Designing a minibinder against a bacterial DUF2023 protein

A phenylalanine stands out on a helical face of the target, a bacterial DUF2023 domain-containing protein, with lysines and an arginine just before it in the chain and a mix of nonpolar and acidic residues after it.

Target sequence: MDDGVKKSFIKYNYELFAHHLYELDKGLRHLVLHTAPIEVVDDMIRKLKKNDVPFHIQELSCGKINLFFGERECVETIKKFKNKALNKYTPEEDFILGILLGYDPLKQTKRYLKFKNACLAIEKYEKDEMNIY

Starting binder, 94 residues: GSFFKDNRLSLYISDDGKTVAAVDLKTEEALVFPSPEAFVDFRKENGLDKNIILKDVRVYSKDGSSEDYDEIKENFLKFLKKEFGDNLIYKDQR

Predicted complex (target, then binder):
């Protein structure tokens, strides 16, 4: 990545983080999930510590991280999901995350039921196939 | 059957790339197929191979141990686009 483009991207990424921190401070959010390049993480952590904001870092491949920050209870809940990529969350973990992030509860419930029913159907099929052999 | 009339689907694939579950957004019922090919064959044999809208495509793992969910998802989407062409639209929204 060209150095000028990288600096511009880092600047915009930090500005979005700062905006979400402002929203959290005003009670508009209770948990924020912010994806950032690893290069900017120390600055974000320093800011969160200075403001006494709980956080959790999940490392991703390709030099990025997921930064969870917000209310202590929300962050502690996310820590229970182990340090894994969001696409590896169970239907229950995915639903809890959606609710904590402030997404529409009915949309998240419908999303959960579809995901859970699909998972159960796959598990039943694979179990029945193994029993044949 | 009578479900899948509106052709809007959520698709789920096991983390070994074999088992596919298709969920009809209207009925929320799931059909399971032993392979991506079986899913495609079912759609084609029943005249359900046009105007397909994928609302959600996810990889499922029972224990979260799969090595690369993104590769499995991309290979599945690539296969579906090869088989359905312009009759497939993917709208991934949370």
């Amino acid at each position: 990545m060209d150095d000028g483009v990288k600096k511009s991207f880092i600047k915009y990424n930090y500005e979005l983080f700062a905006h979400h921190l402002y929203e959290l401070d005003k009670g508009l959010r209770h948990l924020v999930l912010h994806t950032a390049p690893i290069e900017v993480v120390d600055d974000m952590i320093r800011k969160l510590k200075k403001n006494d904001v709980p956080f959790h870092i999940q490392e991703l491949s390709c030099g990025k991280i997921n930064l969870f920050f917000g209310e202590r209870e929300c962050v502690e809940t996310i820590k229970k999901f182990k340090n894994k990529a969001l696409n590896k969350y169970t239907p229950e973990e995915d639903f809890i995350l959606g609710i904590l992030l402030g997404y529409d509860p009915l949309k998240q419930t419908k999303r959960y039921l579809k995901f859970k029913n699909a998972c159960l159907a796959i598990e039943k099929y694979e179990k029945d196939e193994m029993n044949i052999y | 059957g009578s479900f899948f009339k509106d052709n809007r689907l959520s698709l789920y694939i096991s983390d070994d790339g074999k088992t596919v579950a298709a969920v009809d957004l209207k009925t929320e019922e799931a059909l399971v197929f032993p392979s991506p090919e079986a899913f495609v064959d079912f759609r084609k044999e029943n005249g359900l191979d046009k105007n397909i809208i994928l609302k959600d495509v996810r990889v499922y793992s029972k224990d979260g141990s799969s090595e690369d969910y993104d590769e499995i998802k991309e290979n599945f989407l690539k296969f579906l686009k090869k088989e359905f062409g312009d009759n497939l639209i993917y709208k991934d929204q949370r």

All structures here are computed, and each change in binding is a prediction model's judgment of the interface, not a measurement. Every round mutates the binder and is compared with the running best, which begins as the starting design.

1. What does Asp70→Pro do in the binder's second helix? Result: Computed binding goes down. Asp70 hydrogen-bonds to target Asn87, whereas the proline variant cannot be placed reliably on the target. Proline lacks a backbone amide hydrogen and restricts the chain's geometry, so a disturbed helix is a plausible cause. Asp70 stays.

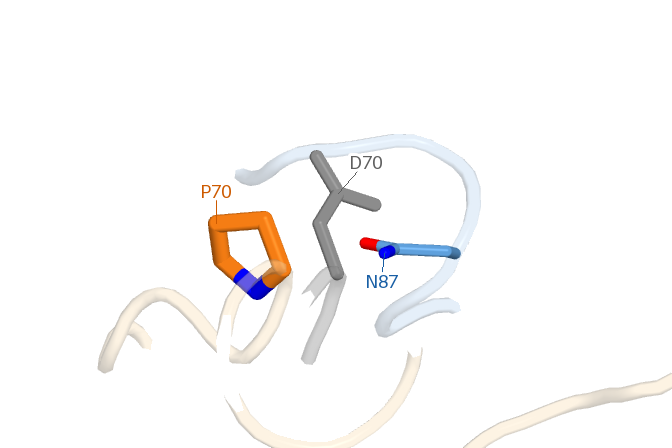
Asp70→Pro beside target Asn87, with the old side chain in gray, the new one in orange and target residues in blue. Only one of the repeated predictions is pictured each time, with dashes for its possible hydrogen bonds; the description keeps to bonds found in a majority of the models.

2. How does the design fare with Arg58→His in its fourth strand? Result: It is predicted to bind worse, and the mutation is dropped. Arg58 forms a salt bridge with target Asp94 and rests against Phe115, despite the nearby positive charge of target Arg111. With histidine the binding arrangement becomes uncertain, perhaps because a shorter, mostly neutral ring supplies neither arginine's reach nor its charge.

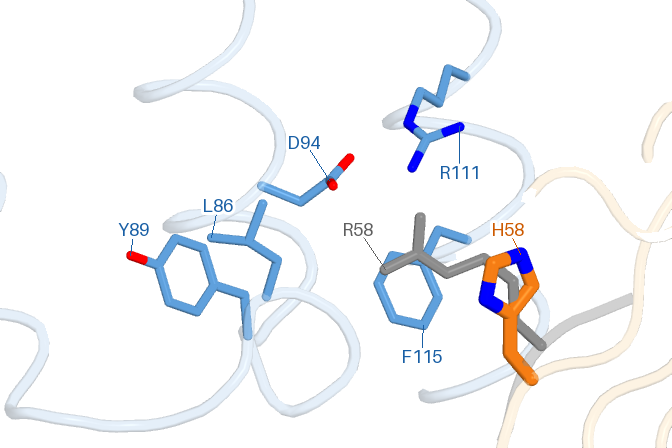
Arg58→His with target Asp94, Arg111 and Phe115.

3. What follows from Ser14→Lys in the first strand? Result: Predicted affinity rises. Serine only grazes target Ile122 and Glu126, while lysine lies against Glu126 and forms a salt bridge with it. A long, positive side chain appears to suit this acidic end of the site, and Lys14 joins the running best.

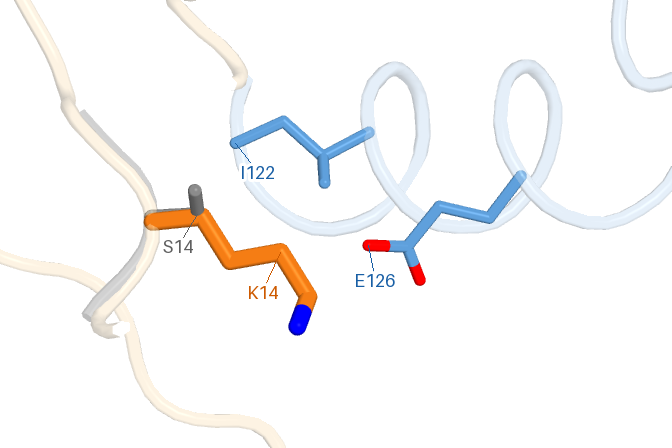
Ser14→Lys with target Ile122 and Glu126.

4. What is the effect of Glu28→Leu in the third strand? Result: The modelled interface improves, and Leu28 is kept. Glutamate makes only marginal contact with target Lys110, Lys114 and Asn117. Leucine settles against target Leu113 and Lys114 and makes a backbone hydrogen bond to Asn117, while binder Ser10 gains a hydrogen bond to Lys114. Leu113 and the hydrocarbon stem of the lysine probably offer a nonpolar patch amid the charges.

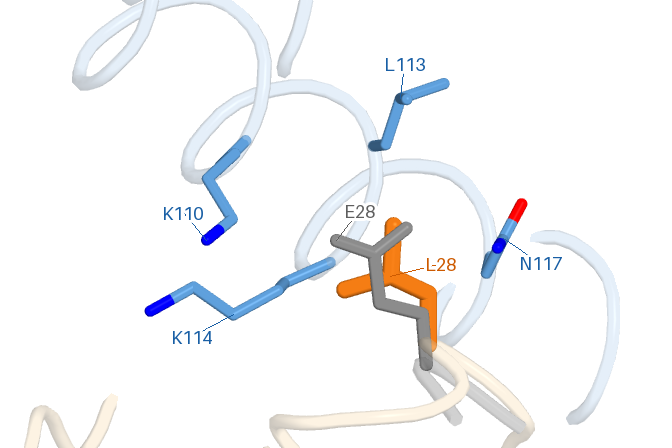
Glu28→Leu with target Lys110, Leu113, Lys114 and Asn117.

5. How does Ala21→Val in the second strand compare? Result: It brings a predicted loss. Both side chains touch target Ala118 and Ile122, but with valine present, binder Thr19 loses its contact with Ile122. The branched side chain gains no new partner and may crowd a spot where strand and helix sit close together. Ala21 is retained.

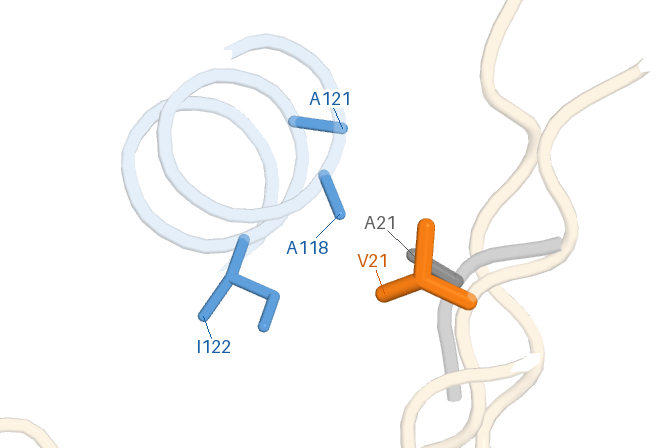
Ala21→Val with target Ala118, Ala121 and Ile122.

6. What happens when Arg58→Lys in the fourth strand accompanies Tyr69→Glu in the second helix? Result: Predicted affinity falls, and neither is kept. Lys58 finds no stable partner, giving up arginine's contacts with target Asp94 and Phe115. Where Tyr69 lies against target Asn87 and Lys88, Glu69 hydrogen-bonds to the first and both touches and forms a salt bridge with the second. Binder Ser10 also loses its bond to target Lys114. The missing arginine is a likely cause, given round 2, but the two mutations are not tested separately.

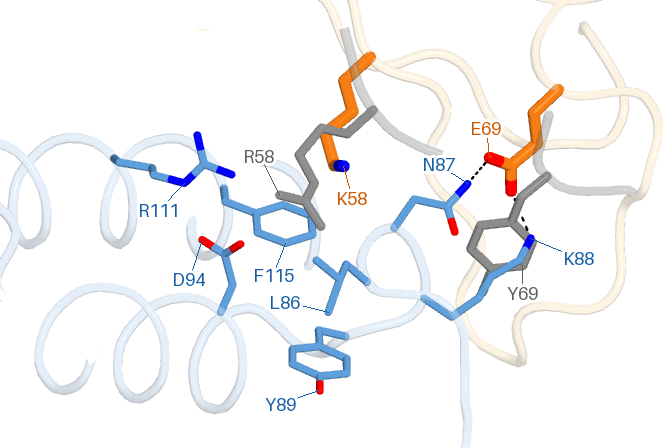
Arg58→Lys and Tyr69→Glu with target Asn87, Lys88, Asp94, Arg111 and Phe115.

7. What comes of pairing Asp56→Glu in the fourth strand with Ser66→Asp in a loop? Result: Computed binding goes up, and both carry forward. Asp56 has a salt bridge with target Lys114, and the longer glutamate reaches Arg111 as well. Asp66 loses serine's backbone hydrogen bond to target Lys88, but binder Ser65 and Glu67 each gain one to that residue. Binder Lys14 also comes to rest on target Ile122. Either the extra charge pairing or the new loop contacts could account for the gain.

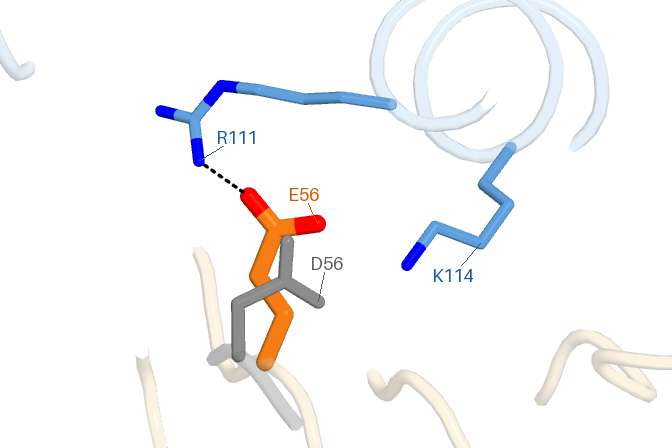
Asp56→Glu with target Arg111 and Lys114.

8. What does Leu28→Phe do in the third strand? Result: Predicted affinity is about the same. The ring preserves leucine's contacts with target Leu113, Lys114 and Asn117 and extends to Lys110. Leucine seems to cover the useful part of this patch already, and it remains in the running best.

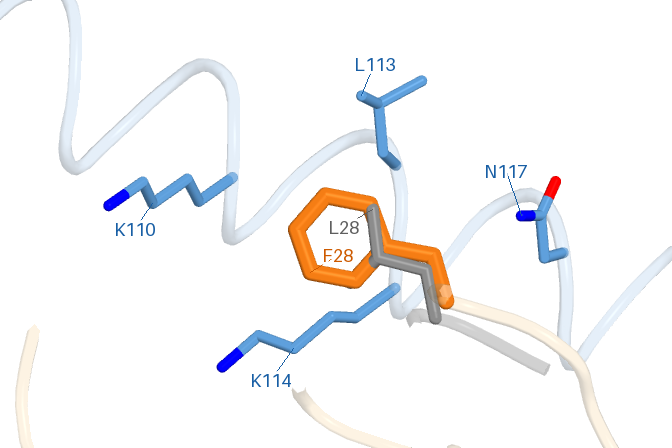
Leu28→Phe with target Lys110, Leu113, Lys114 and Asn117.

9. How does the design respond to Gln93→Tyr in its C-terminal tail? Result: Computed binding holds steady, so Gln93 stays. Glutamine brushes target Lys107 and Arg111, and tyrosine brushes only Arg111. The position is probably too peripheral for either side chain to contribute much.

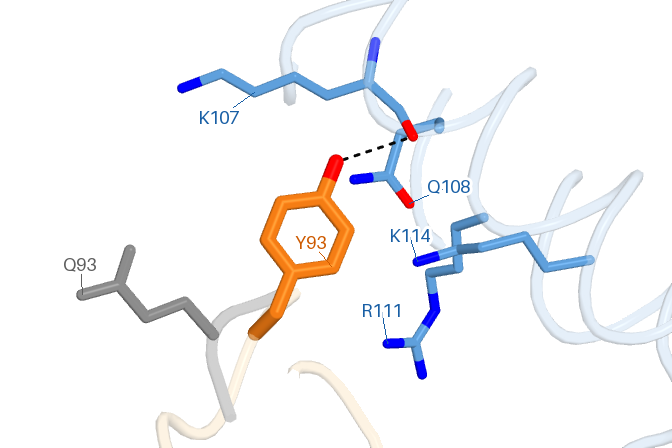
Gln93→Tyr with target Lys107, Gln108, Arg111 and Lys114.

10. What is the outcome of Asp70→Ala in the second helix? Result: The modelled interface is about as good as before, and the mutation is not adopted. The hydrogen bond to target Asn87 gives way to a faint contact, so that bond appears dispensable. Since alanine suits helices, this supports the idea that proline's cost in round 1 comes from its effect on the backbone.

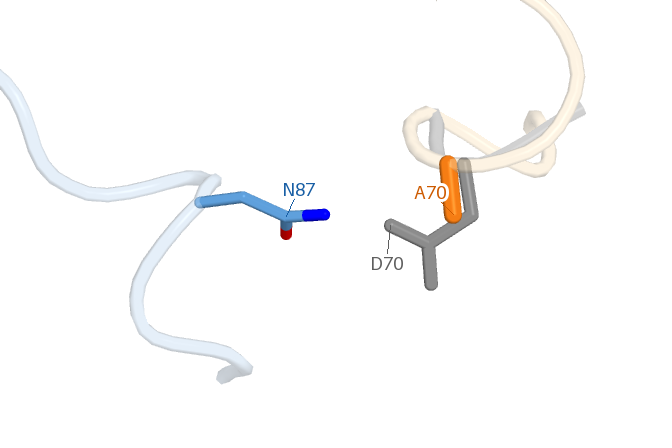
Asp70→Ala with target Asn87.

11. What happens with Leu25→Asp in the loop after the second strand? Result: The design is predicted to bind better. Leucine simply leans on target Lys114, whereas aspartate forms salt bridges with both Lys110 and Lys114 and a backbone hydrogen bond to Lys110. Binder Leu28 now touches Lys110 too. This position seems to face the lysines' charged tips, where an acid is the better match. Asp25 enters the running best.

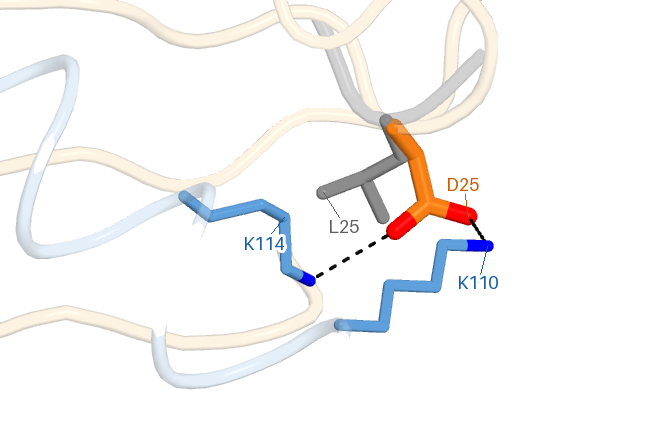
Leu25→Asp with target Lys110 and Lys114.

12. How does Asp25→Glu compare at the same loop position? Result: There is no clear predicted gain or loss. Glutamate keeps the bonds to target Lys110 and Lys114 and adds some packing against Lys114. The negative charge apparently matters more than side-chain length, and Asp25 stays.

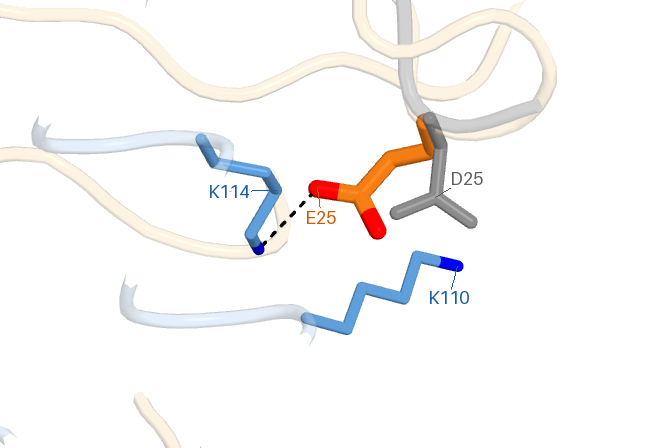
Asp25→Glu with target Lys110 and Lys114.

13. What do Ser10→Asp in the first strand and Gly17→Glu in the following loop do together? Result: Predicted affinity hardly moves, and neither is kept. Asp10 replaces serine's hydrogen bond to target Lys114 with packing and a salt bridge, and binder Tyr12 gains a hydrogen bond to the backbone of target Phe115. Position 17 has no lasting target contact in either form. Lys114 already has acidic partners, so another may add little, though the mutations could also offset each other.

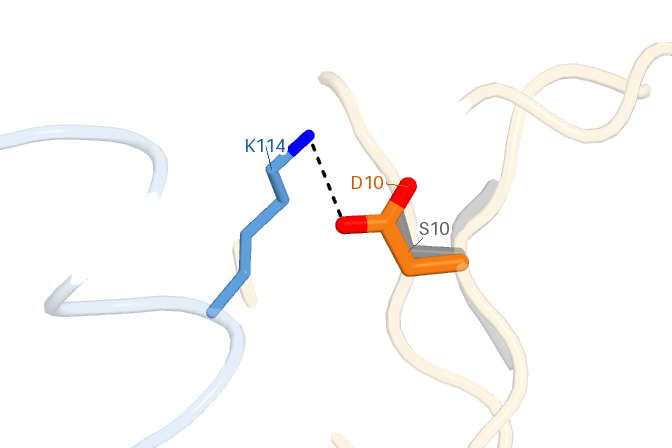
Ser10→Asp with target Lys114.

14. What does the charge reversal Lys55→Glu do in the loop before the fourth strand? Result: Computed binding is essentially unchanged. Both side chains only skim target Lys114, and glutamate forms no salt bridge. An opposite charge presumably needs closer placement to help. Lys55 remains.

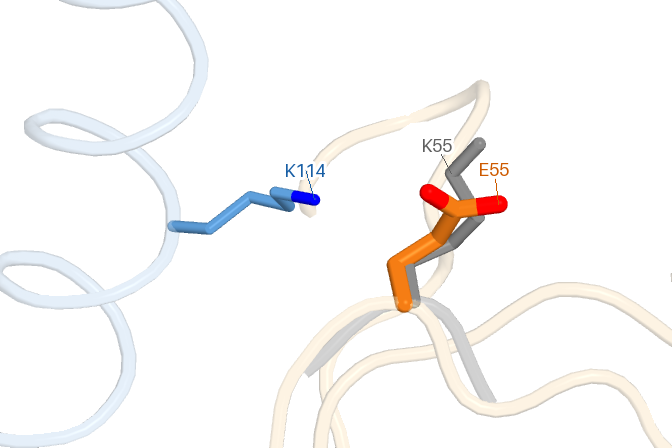
Lys55→Glu with target Lys114.

15. How do Tyr60→Val in the fourth strand and Asp66→Glu in the next loop fare together? Result: The variant is predicted to bind about equally well, and the running best stands. Valine keeps tyrosine's packing against target Phe115 and Cys119 but loses the contact with Ile122 and the hydrogen bond to Glu123. Glu66, like aspartate, scarcely meets target Lys88. Meanwhile, binder Arg58 gains contact with target Asn87, and binder Asp63 forms a salt bridge with target Lys84. These changes may balance, but the effect of each mutation alone is unknown.

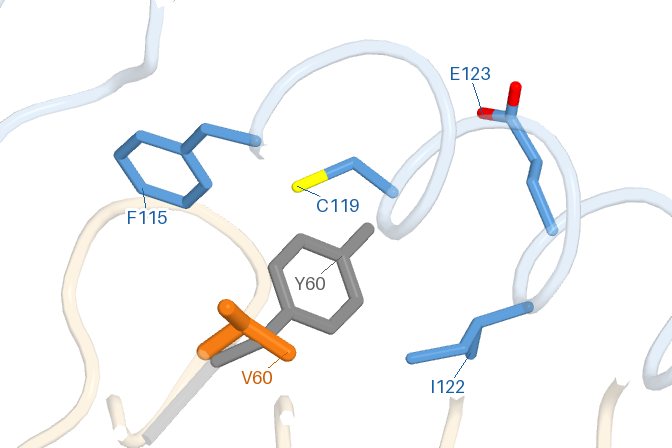
Tyr60→Val with target Phe115, Cys119, Ile122 and Glu123.

16. What follows from Thr19→Ile in the loop before the second strand? Result: Predicted affinity stays level, and Thr19 is retained. Isoleucine adds target Glu126 to threonine's contacts with Ile122 and Tyr125, but binder Lys14 loses its hold on Ile122. The extra bulk seems to redistribute packing without improving it.

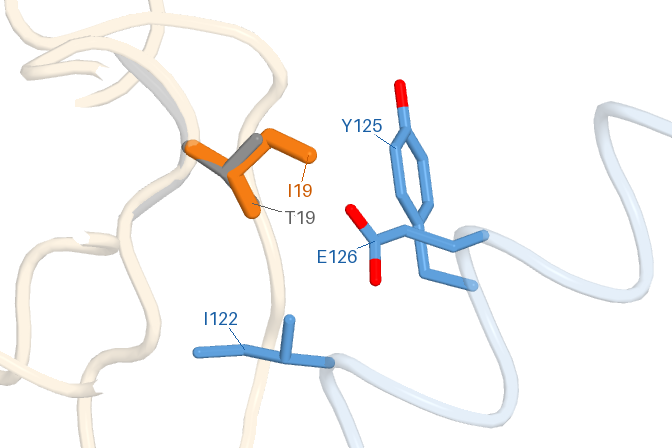
Thr19→Ile with target Ile122, Tyr125 and Glu126.

17. What is the effect of Asp66→Trp in the loop before the second helix? Result: The modelled interface deteriorates. Where aspartate only grazes target Lys88, tryptophan makes a backbone hydrogen bond to it, but binder Glu67 loses its own. That exchange does not clearly explain the loss. A bulky, uncharged ring may suit this loop beside a lysine less well than an acid does. Asp66 stays.

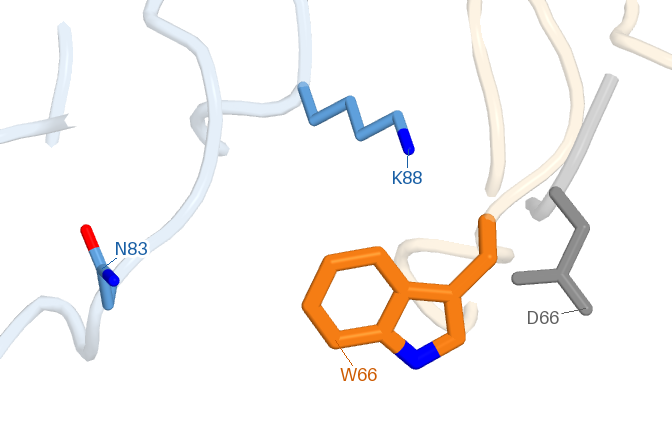
Asp66→Trp with target Asn83 and Lys88.

18. What does Thr19→Leu do in the loop before the second strand? Result: Computed binding is much the same, and the mutation is set aside. Leucine keeps threonine's contact with target Tyr125 and trades Ile122 for Glu126. Together with round 16, this suggests a position that accepts several medium-sized side chains.

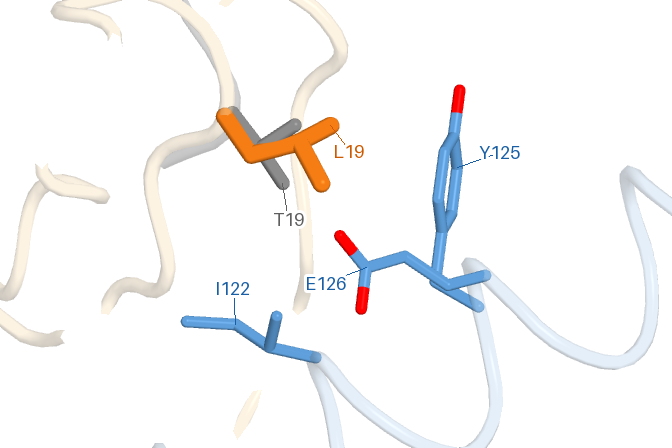
Thr19→Leu with target Ile122, Tyr125 and Glu126.

The best design overall is the one from round 11, which carries Ser14→Lys, Leu25→Asp, Glu28→Leu, Asp56→Glu and Ser66→Asp. It is predicted to bind far better than the start, and its interface is modelled with confidence.

Final sequence: GSFFKDNRLSLYIKDDGKTVAAVDDKTLEALVFPSPEAFVDFRKENGLDKNIILKEVRVYSKDGSDEDYDEIKENFLKFLKKEFGDNLIYKDQR

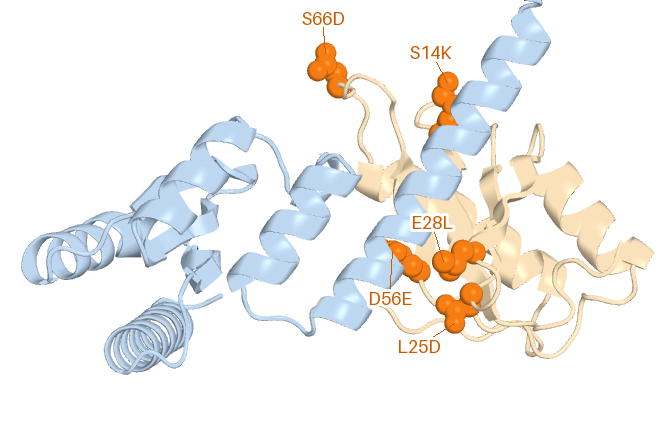
The whole final complex, with the target in pale blue, the binder in pale orange and side chains that differ from the start as orange spheres.

For this target, the predictions favor a binder sheet with a nonpolar center and complementary charges at either end. Binder Tyr12, Ala21, Val23, Val32 and Tyr60 cover the target's helical face from Lys114 to Tyr125, with small alanine preferred to valine at position 21. At the basic end, the favored residues are an acid at position 25 for target Lys110 and Lys114, and leucine or phenylalanine at position 28 for target Leu113. At the acidic end, lysine at position 14 pairs with target Glu126, while on the other side of the site binder Arg58 spans target Asp94 and Phe115. Binder Glu56, which bridges to target Arg111, and Asp66, in the loop whose backbone holds target Lys88, are favored as a pair.

Binder positions 19, 55 and 93 tolerate the substitutions tried with no predicted benefit. The predictions argue against proline in the helix at position 70, added bulk at position 21, tryptophan at position 66 and replacing the arginine at position 58.